Antibody Fv Variants Against a Ribonuclease P Protein Component

The target is the ribonuclease P protein component from Polynucleobacter.

Target sequence: MPGPKTSHLSFHLKESIEQENSRLGLAIPKKKARRAIDRNRIKRLIRENFRKASISPNTDIVVKLNRAVGQQTRGRLREKERVAIRKQIQQHFHSSFE

Starting binder, an antibody Fv with a heavy chain (H:) and a light chain (L:), each numbered sequentially from its first residue: VH: EVQLVESGGGLVQPGGSLRLSCAASGFDISYSPIHWVRQAPGKGLEWVAYIYTSFNAKYYADSVKGRFTISADTSKNTAYLQMNSLRAEDTAVYYCARGLGFRHPSVFYYWGQGTLVTVSS VL: DIQMTQSPSSLSASVGDRVTITCRASQSIRSYLAWYQQKPGKAPKLLIYSLKPADSGVPSRFSGSRSGTDFTLTISSLQPEDFATYYCQQEYLHPPTFGQGTKVEIK

Computed backbone of the complex, before any changes:
Amino acid sequence: MPGPKTSHLSFHLKESIEQENSRLGLAIPKKKARRAIDRNRIKRLIRENFRKASISPNTDIVVKLNRAVGQQTRGRLREKERVAIRKQIQQHFHSSFE
Amino acid sequence: EVQLVESGGGLVQPGGSLRLSCAASGFDISYSPIHWVRQAPGKGLEWVAYIYTSFNAKYYADSVKGRFTISADTSKNTAYLQMNSLRAEDTAVYYCARGLGFRHPSVFYYWGQGTLVTVSS
Amino acid sequence: DIQMTQSPSSLSASVGDRVTITCRASQSIRSYLAWYQQKPGKAPKLLIYSLKPADSGVPSRFSGSRSGTDFTLTISSLQPEDFATYYCQQEYLHPPTFGQGTKVEIK
């Protein structure tokens, strides 16, 4: 499993008092993903997995891109990076019984 | 097979400190919510704290905030409860428990055997 | 915090009896409630969560139901191994909170 030093994303769980549903916050800064199409692709991956997860109610999650992508490709998100990001997202939202 | 084994309980004087360990096997504690739940002799269950390492989350019951610290060493697959400034009312059996998973992080399916902490002069 | 009020505190029953234990939440928790069985000297055992059995090993005589903020654990025909203390616990908001327990004793 990827450790924190090799991970592109960090996940932060916050207690949500008096909320009916869990909420998702995204921090995908331009500094970390230079192209808008790539930022939107990452956001979409996170949102899709969040929607499919049956997350505990009244729990807010913030997902941050901490490690820059596309550093070796003039800002273009690499397929290798996209696959790693998808795996990390799936691992966080997957049931521990599954 | 999922197992949780607590250790580190014992007799301690008020104001003292004790560190409990919860050694996990059969799963990666990094991706599981790990809780401490205590039960004073002859009394009911009280939730104490949890850590959810992959989500960078720690949370404490009001009764222990500032005195207890939960942590994990993922390389040893072990969670810890550092208990400082212990009081008589902290006397209890301390259970380590694992939530069902991301969907039900506070539904305690797996429990350890418990470790007794006695705070007495 | 969400208060869980469990009743009765104790009851005496005979093998074969139908037993009901109730738990009331101080606010809506939807169906996010768990029931545990605990025998002396043992850790609690999860029986029911979200109104369904925890696993296929939970005997069918155990069932959970909900009406608004009132939850009921029913044991349809009490068996000798069912004499224990039962706890409800809400898993809706932090902190998770438990009812005070119901001790089921042999009559």

Every structure, contact and outcome described here was computed; none was measured in a laboratory.

Variant 1. The starting binder was the first current lead, and this variant carried two replacements, H:Tyr31 to Gly in CDR-H1 and H:Arg98 to Tyr in CDR-H3. H:Tyr31 had hydrogen-bonded to the target's Gln91 and rested against it, while H:Arg98 had only grazed the target's Ser96 and Phe97. Following these replacements, the binder was predicted to bind the target far less tightly, and the lead stayed as it was. No dependable placement was predicted, so no new contacts can be read. Glycine has no side chain with which to replace the tyrosine's contacts, which may have contributed, but the two replacements were not separated.

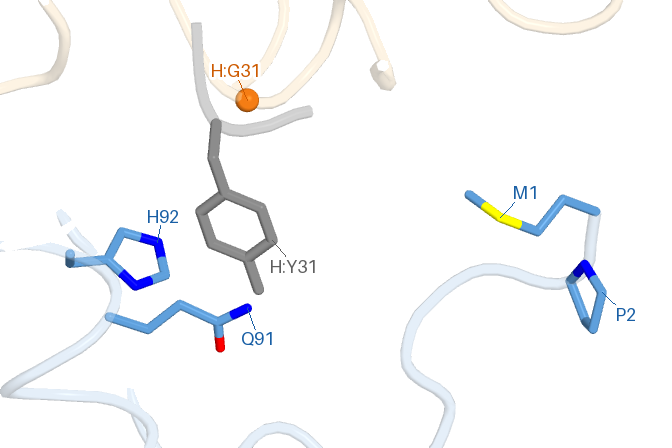
Close-up of H:Tyr31 to Gly, with the old side chain in gray, the new one in orange and the target's Met1, Pro2, Gln91 and His92 in blue. The close-ups each come from a single predicted structure, whose polar contacts are dashed; a bond that most other predictions lack is treated as absent in the text.

Variant 2. The replacement was H:Ala57 to Trp in CDR-H2. The alanine had sat against the target's Leu13. Regarding the target, this variant was predicted to be a much worse binder than the current lead, which was kept. The model gave no reliable position for the tryptophan. A likely reason is size: a very large side chain took the place of a very small one at a residue already touching the target.

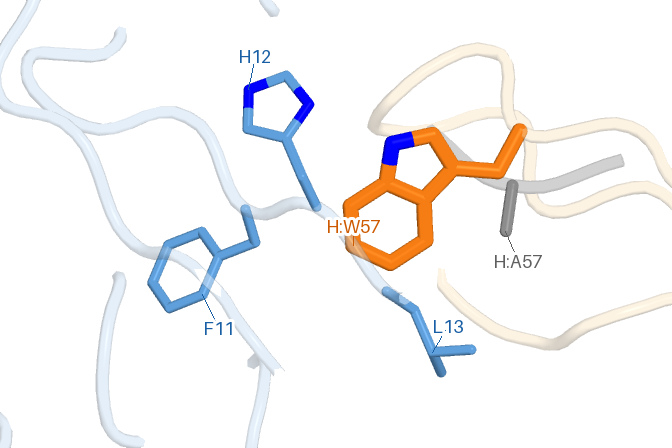
Close-up of H:Ala57 to Trp, with the variant laid onto the earlier design's pose and the target's Phe11, His12 and Leu13 drawn.

Variant 3. Two replacements were made together, H:Tyr31 to Trp in CDR-H1 and H:Tyr110 to Trp in CDR-H3. H:Tyr31 had its hydrogen bond and contact with the target's Gln91; H:Tyr110 had no lasting contact with the target. Given these replacements, the variant was expected to fall far short of the current lead in binding the target, so neither was carried forward. Again, no trustworthy placement emerged. Tryptophan is aromatic like tyrosine but bulkier and without the hydroxyl, which may have mattered at H:31, though the pair cannot be untangled.

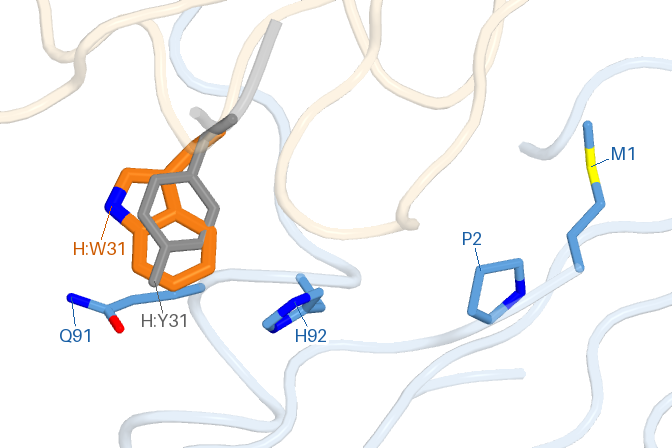
Close-up of H:Tyr31 to Trp, with the target's Met1, Pro2, Gln91 and His92 drawn.

Variant 4. Two neighbors in CDR-H3 changed, H:Phe102 to Leu and H:Arg103 to Lys. H:Phe102 had touched the target's Ala53, Ile55, Ile61 and Phe93, and H:Arg103 its Ser54. Following these replacements, the binder was predicted to bind the target far more tightly, and both were carried into the new current lead. H:Leu102 now met the target's Ile55 and Phe93 and shared a backbone-to-backbone hydrogen bond with Ser56. H:Lys103 touched Ser54 and Glu98, with its backbone hydrogen-bonded to Glu98. Elsewhere, H:Tyr31 also reached His92, and H:Tyr50 gained a hydrogen bond to Glu15. Both replacements kept the general character of the side chain, one hydrophobic and one positively charged, so chemistry alone does not explain so large a gain, nor show which replacement supplied it.

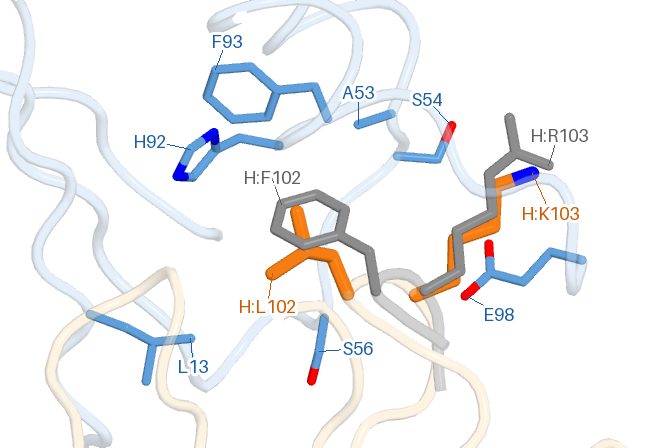
Close-up of H:Phe102 to Leu and H:Arg103 to Lys, with the target's Leu13, Ala53, Ser54, Ser56, His92, Phe93 and Glu98 drawn.

Variant 5. The replacement was H:Phe55 to Ile in CDR-H2. The phenylalanine had lain against the target's Phe11, Leu13, Ile61 and His92, and its backbone was hydrogen-bonded to that of Leu13. Regarding the target, this variant was predicted to be a much worse binder than the current lead, which did not change. No confident placement was found for it. Isoleucine is hydrophobic too, but smaller and not aromatic, so it probably filled this site less well.

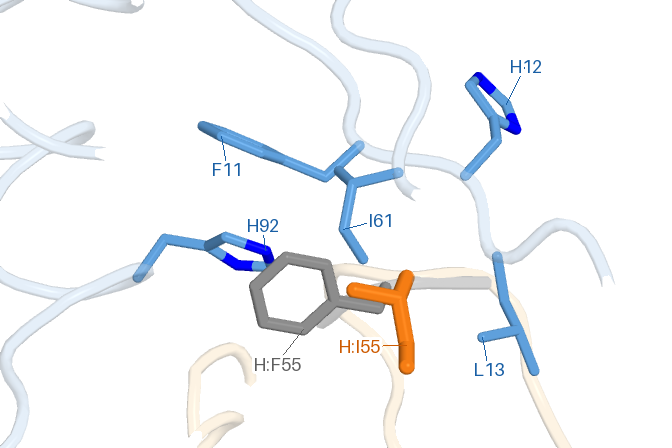
Close-up of H:Phe55 to Ile, with the target's Phe11, His12, Leu13, Ile61 and His92 drawn.

Variant 6. H:Leu102 to Trp in CDR-H3 was combined with L:Tyr32 to Met in CDR-L1. The leucine had touched the target's Ile55 and Phe93 and made its backbone bond with Ser56; the light-chain tyrosine had rested on Pro57. Given these replacements, the variant was expected to fall far short of the current lead in binding the target, and the lead stood. The model could not place it with confidence. Tryptophan's much greater bulk may have been a poor fit at H:102, but the light-chain change could also have contributed.

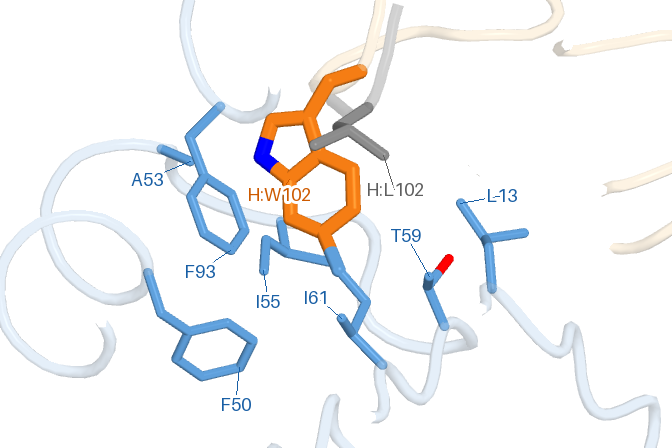
Close-up of H:Leu102 to Trp, with the target's Leu13, Phe50, Ala53, Ile55, Thr59, Ile61 and Phe93 drawn.

Variant 7. The replacement was L:Glu91 to Asp in CDR-L3. The glutamate had made only faint contact with the target's Asn58. Following this replacement, the binder was predicted to bind the target less tightly, and the glutamate was retained. The aspartate came just within reach of Ser56 and Asn58. The negative charge was unchanged and the contacts were slight in both cases, so they do not explain the loss.

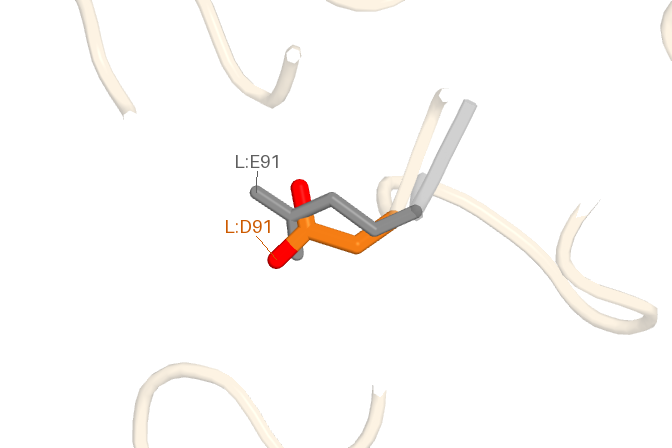
Close-up of L:Glu91 to Asp, with no target residue close enough to be drawn.

Variant 8. The replacement was H:Gly101 to Tyr in CDR-H3. The glycine had lain at the edge of contact with the target's Glu98. Regarding the target, this variant was predicted to be a much worse binder than the current lead, which remained in place. The tyrosine touched Ser96, but H:Tyr50 lost its hydrogen bond to Glu15 and H:Lys103 its contact with Glu98. A bulky side chain where there had been none may have disturbed its surroundings.

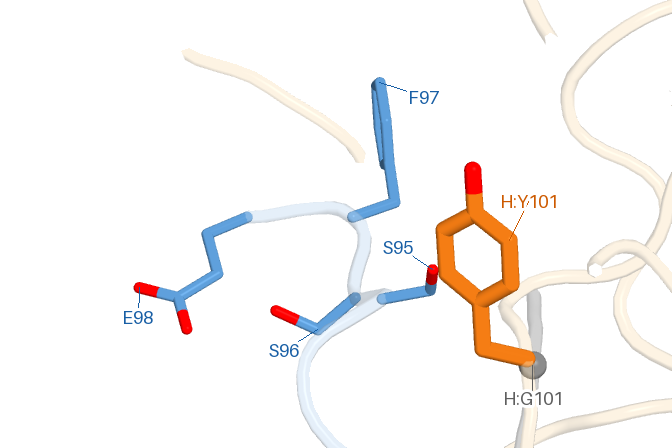
Close-up of H:Gly101 to Tyr, with the target's Ser95, Ser96, Phe97 and Glu98 drawn.

Variant 9. Two CDR-H3 replacements came together, H:Gly99 to Arg and H:Leu102 to Met. The glycine had made slight contact with the target's Phe97, while the leucine held Ile55, Phe93 and the backbone bond to Ser56. Given these replacements, the variant was expected to fall far short of the current lead in binding the target, and neither was kept. No dependable pose was available. Methionine is hydrophobic like leucine, whereas arginine brought both bulk and charge to a glycine position, so the arginine is the likelier culprit, though this was not isolated.

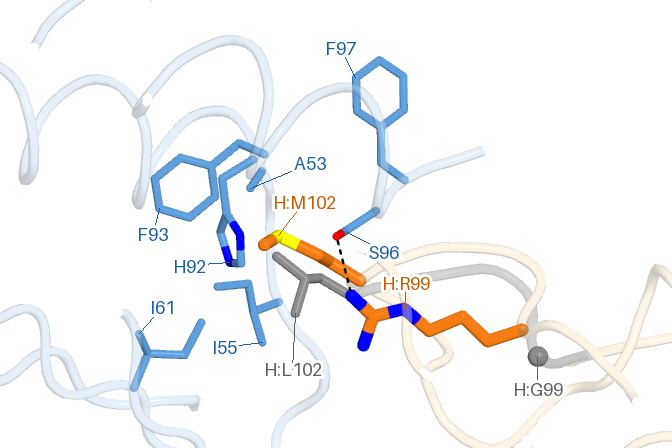
Close-up of H:Leu102 to Met and H:Gly99 to Arg, with the target's Ala53, Ile55, Ile61, His92, Phe93, Ser96 and Phe97 drawn.

Variant 10. The replacement was H:Phe55 to Gln in CDR-H2, at the residue that touched the target's Phe11, Leu13, Ile61 and His92. Following this replacement, the binder was predicted to bind the target far less tightly, and the phenylalanine stayed. The variant had no reliable placement. Glutamine is polar, which probably suits these largely hydrophobic partners poorly.

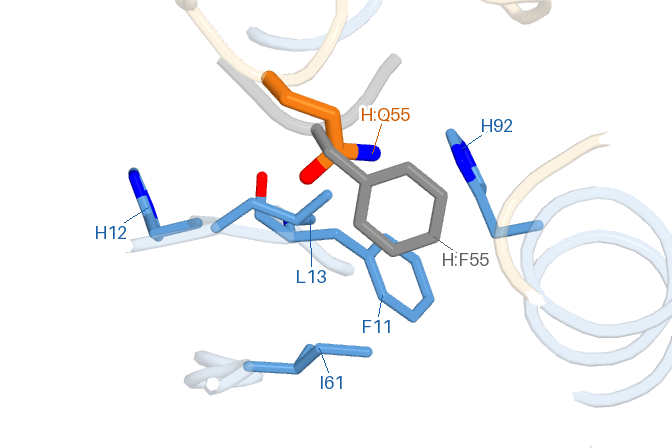
Close-up of H:Phe55 to Gln, with the target's Phe11, His12, Leu13, Ile61 and His92 drawn.

Variant 11. H:Tyr52 to Trp in CDR-H2 was paired with L:Tyr92 to Val in CDR-L3. H:Tyr52 had touched the target's Leu13; L:Tyr92 had touched Pro57, with its backbone hydrogen-bonded to Asn58. Regarding the target, this variant was predicted to be about as good a binder as the current lead, which was nevertheless left unchanged. Both new residues kept those contacts, although H:Tyr50 lost its hydrogen bond to Glu15. The new side chains were also hydrophobic, which may be why the pair was tolerated.

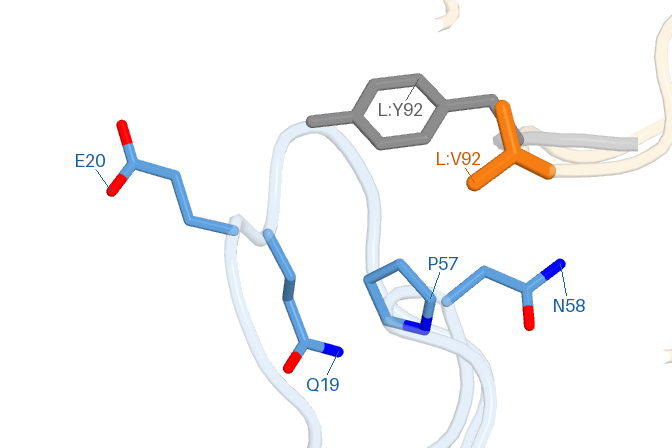
Close-up of L:Tyr92 to Val, with the target's Gln19, Glu20, Pro57 and Asn58 drawn.

Variant 12. H:Tyr31 to Phe in CDR-H1 was combined with H:Phe55 to Leu in CDR-H2. The tyrosine had hydrogen-bonded to the target's Gln91 and touched Gln91 and His92; the phenylalanine had its contacts with Phe11, Leu13, Ile61 and His92. Given these replacements, the variant was expected to fall short of the current lead in binding the target, so both were dropped. H:Phe31 still touched Gln91 and His92 but lost the hydrogen bond. H:Leu55 kept Phe11, Leu13 and the backbone bond, but not Ile61 or His92. H:Lys103 also lost Glu98. The missing hydroxyl and the smaller side chain at H:55 may each have cost something.

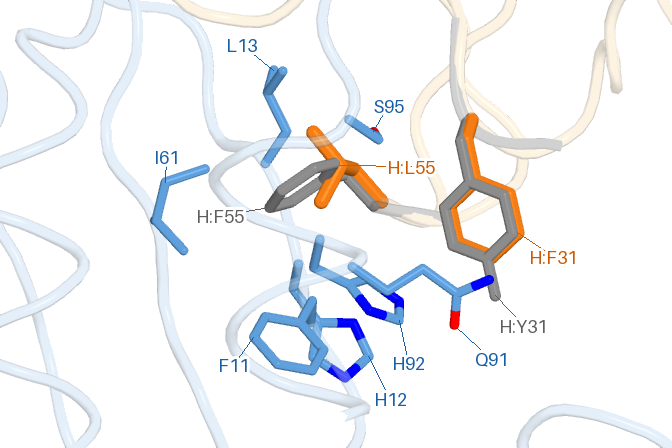
Close-up of H:Phe55 to Leu and H:Tyr31 to Phe, with the target's Phe11, His12, Leu13, Ile61, Gln91, His92 and Ser95 drawn.

Variant 13. H:Phe55 to Ser in CDR-H2 was combined with L:His94 to Met in CDR-L3. The phenylalanine had the same four target partners as before, and the histidine had touched Glu15. Following these replacements, the binder was predicted to bind the target far less tightly, and the lead was kept. The whole pose shifted. H:Ser55 touched only His12, while L:Met94 still met Glu15. H:Ser54 and H:Leu102 found new contacts, with Phe11 and Leu13 respectively, but hydrogen bonds from H:Tyr50, H:Ser54 and H:Asn56 to Glu15, His92 and Phe11 were lost. Serine is small and polar, probably too little to fill the phenylalanine's place.

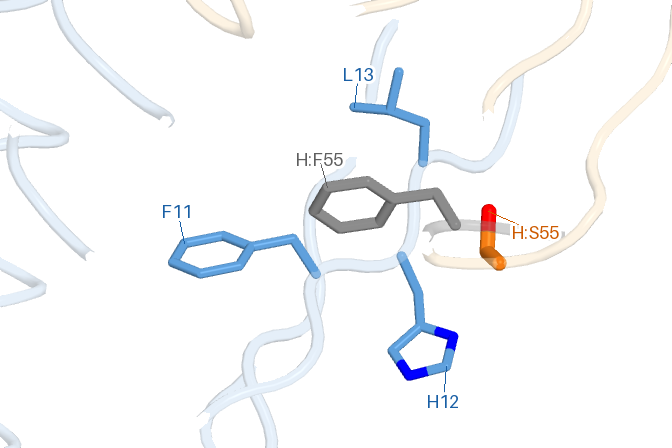
Close-up of H:Phe55 to Ser, with the old binder laid onto the new pose and the target's Phe11, His12 and Leu13 drawn.

Variant 14. The replacement was H:Pro105 to Leu in CDR-H3. The proline had touched the target's Ser56. Regarding the target, this variant was predicted to be a better binder than the current lead, and it became the new lead, carrying H:Leu102, H:Lys103 and H:Leu105. The leucine kept Ser56 and added Leu13 and Thr59. Its longer hydrophobic side chain probably accounts for the extra contact, notably with Leu13.

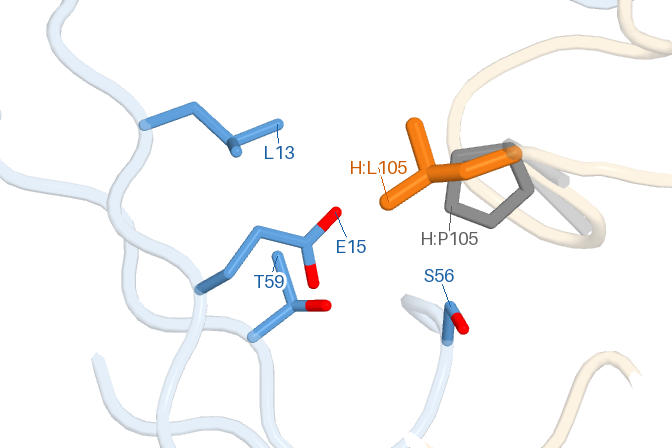
Close-up of H:Pro105 to Leu, with the target's Leu13, Glu15, Ser56 and Thr59 drawn.

Variant 15. The replacement was H:Ser32 to Tyr in CDR-H1. The serine had no lasting contact with the target. Given this replacement, the variant was expected to roughly equal the current lead in binding the target, and the serine was kept. The tyrosine touched the target's Ser95, while H:Arg98 lost its contact with Phe97. One contact gained against one lost may explain the balance.

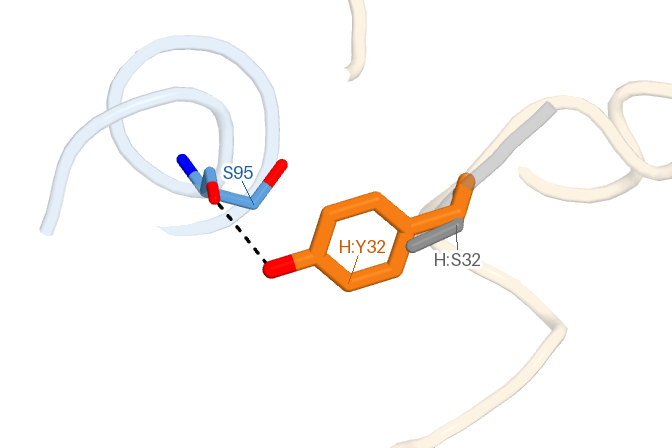
Close-up of H:Ser32 to Tyr, with the target's Ser95 drawn.

Variant 16. H:Ser32 to Tyr appeared again, now with H:Thr53 to Pro in CDR-H2. Neither original residue had steady contact with the target. Following these replacements, the binder was predicted to bind the target about as tightly as the current lead, which was unchanged. H:Tyr32 only skimmed Ser95, and H:Pro53 touched nothing steadily. H:Arg98, H:Leu100 and H:Tyr110 all lost contact with Phe97, and the contacts do not explain why this carried no predicted cost.

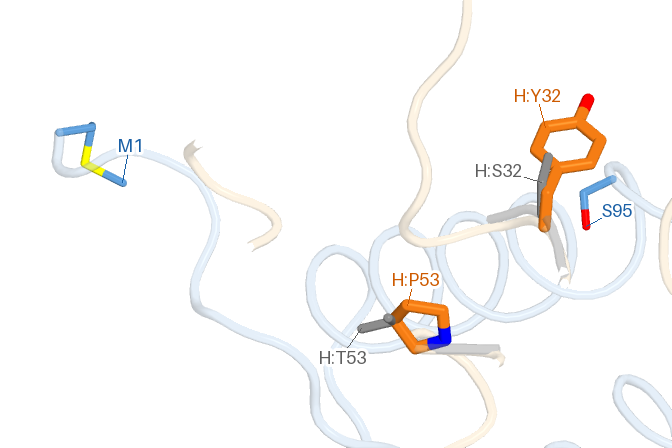
Close-up of H:Ser32 to Tyr and H:Thr53 to Pro, with the target's Met1 and Ser95 drawn.

Variant 17. L:Glu91 to Asp in CDR-L3 was tried again, now on the lead containing H:Leu105. Here the glutamate had no steady contact with the target. Regarding the target, this variant was predicted to be about as good a binder as the current lead, and the glutamate remained. The aspartate only just met Ser56. With the same charge and so little contact, a small effect is unsurprising, but the contacts do not show why the earlier lead fared worse with it.

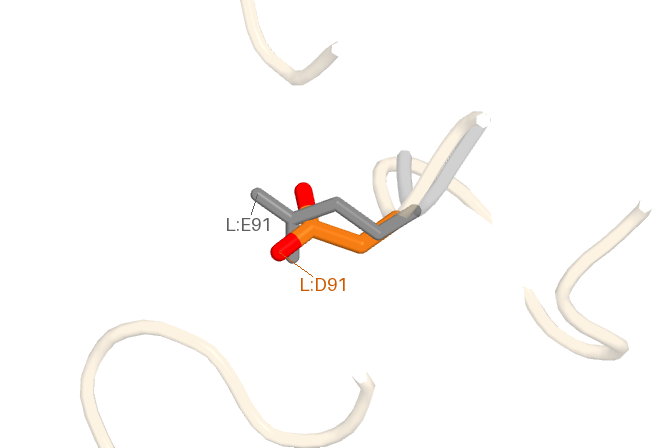
Close-up of L:Glu91 to Asp, with no target residue close enough to be drawn.

Variant 18. The replacement was H:Tyr109 to Gly in CDR-H3. The tyrosine had rested on the target's Phe97. Given this replacement, the variant was expected to about equal the current lead in binding the target, and the tyrosine was kept. The glycine made no steady contact, and H:Arg98 also lost Phe97. Other residues near Phe97 may have made up for the missing ring.

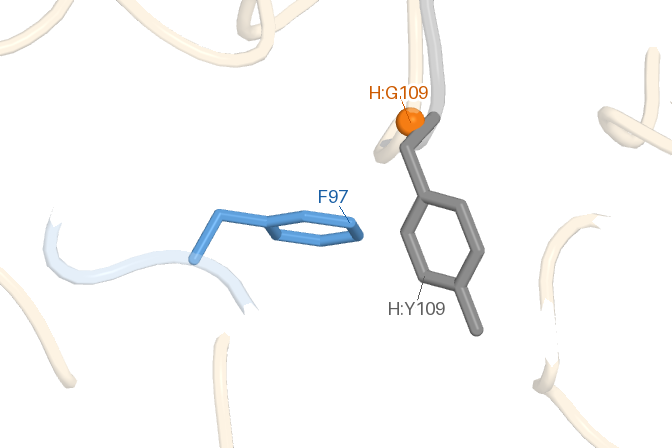
Close-up of H:Tyr109 to Gly, with the target's Phe97 drawn.

The best design overall was therefore variant 14, which differs from the starting binder by H:Phe102 to Leu, H:Arg103 to Lys and H:Pro105 to Leu. It was predicted to bind far better than the start, with a confidently modeled interface.

Final sequence: VH: EVQLVESGGGLVQPGGSLRLSCAASGFDISYSPIHWVRQAPGKGLEWVAYIYTSFNAKYYADSVKGRFTISADTSKNTAYLQMNSLRAEDTAVYYCARGLGLKHLSVFYYWGQGTLVTVSS VL: DIQMTQSPSSLSASVGDRVTITCRASQSIRSYLAWYQQKPGKAPKLLIYSLKPADSGVPSRFSGSRSGTDFTLTISSLQPEDFATYYCQQEYLHPPTFGQGTKVEIK

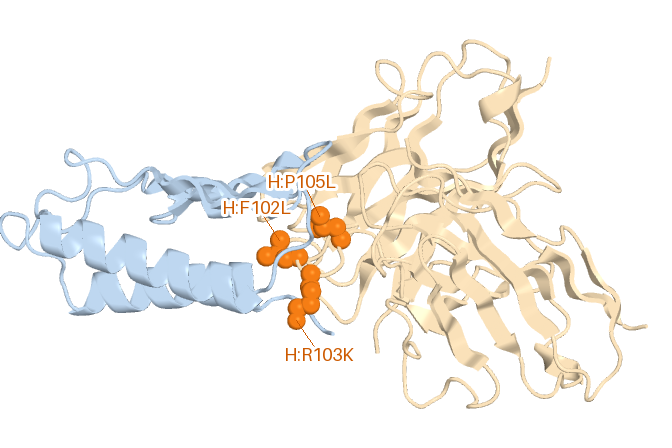
The whole final complex, with the target in pale blue, the binder in pale orange and the side chains that differ from the start as orange spheres.

What this target wants from a binder

The predictions favor a heavy-chain-led interface centered on H:55. There, a large aromatic side chain suits the target's Phe11, Leu13, Ile61 and His92. Isoleucine and glutamine each failed alone by a wide margin, and leucine and serine also lost ground, though in company with other changes. Beside it, H:57 should stay small, since tryptophan was predicted to be very costly.

In CDR-H3, leucine at H:105 is the clearest gain, made alone and adding contact with Leu13 and Thr59. Leucine at H:102 and lysine at H:103 came with a large predicted gain, but only as a pair. Tryptophan and methionine at H:102 fared badly, each alongside another change. Glycine is favored at H:101, where tyrosine did great harm, and perhaps at H:99, where arginine was tested only in combination.

Tyrosine at H:31 looks worth keeping for its contacts with Gln91 and His92; glycine, tryptophan and phenylalanine there all accompanied losses, but never alone. Other positions appear forgiving: H:32 accepted tyrosine, H:109 accepted glycine, and H:52 and L:92 together accepted tryptophan and valine. L:91 depended on the background, so glutamate is the safer choice there. Above all, the predictions advise against shrinking or adding polarity at H:55, and against bulk at H:57 and H:101.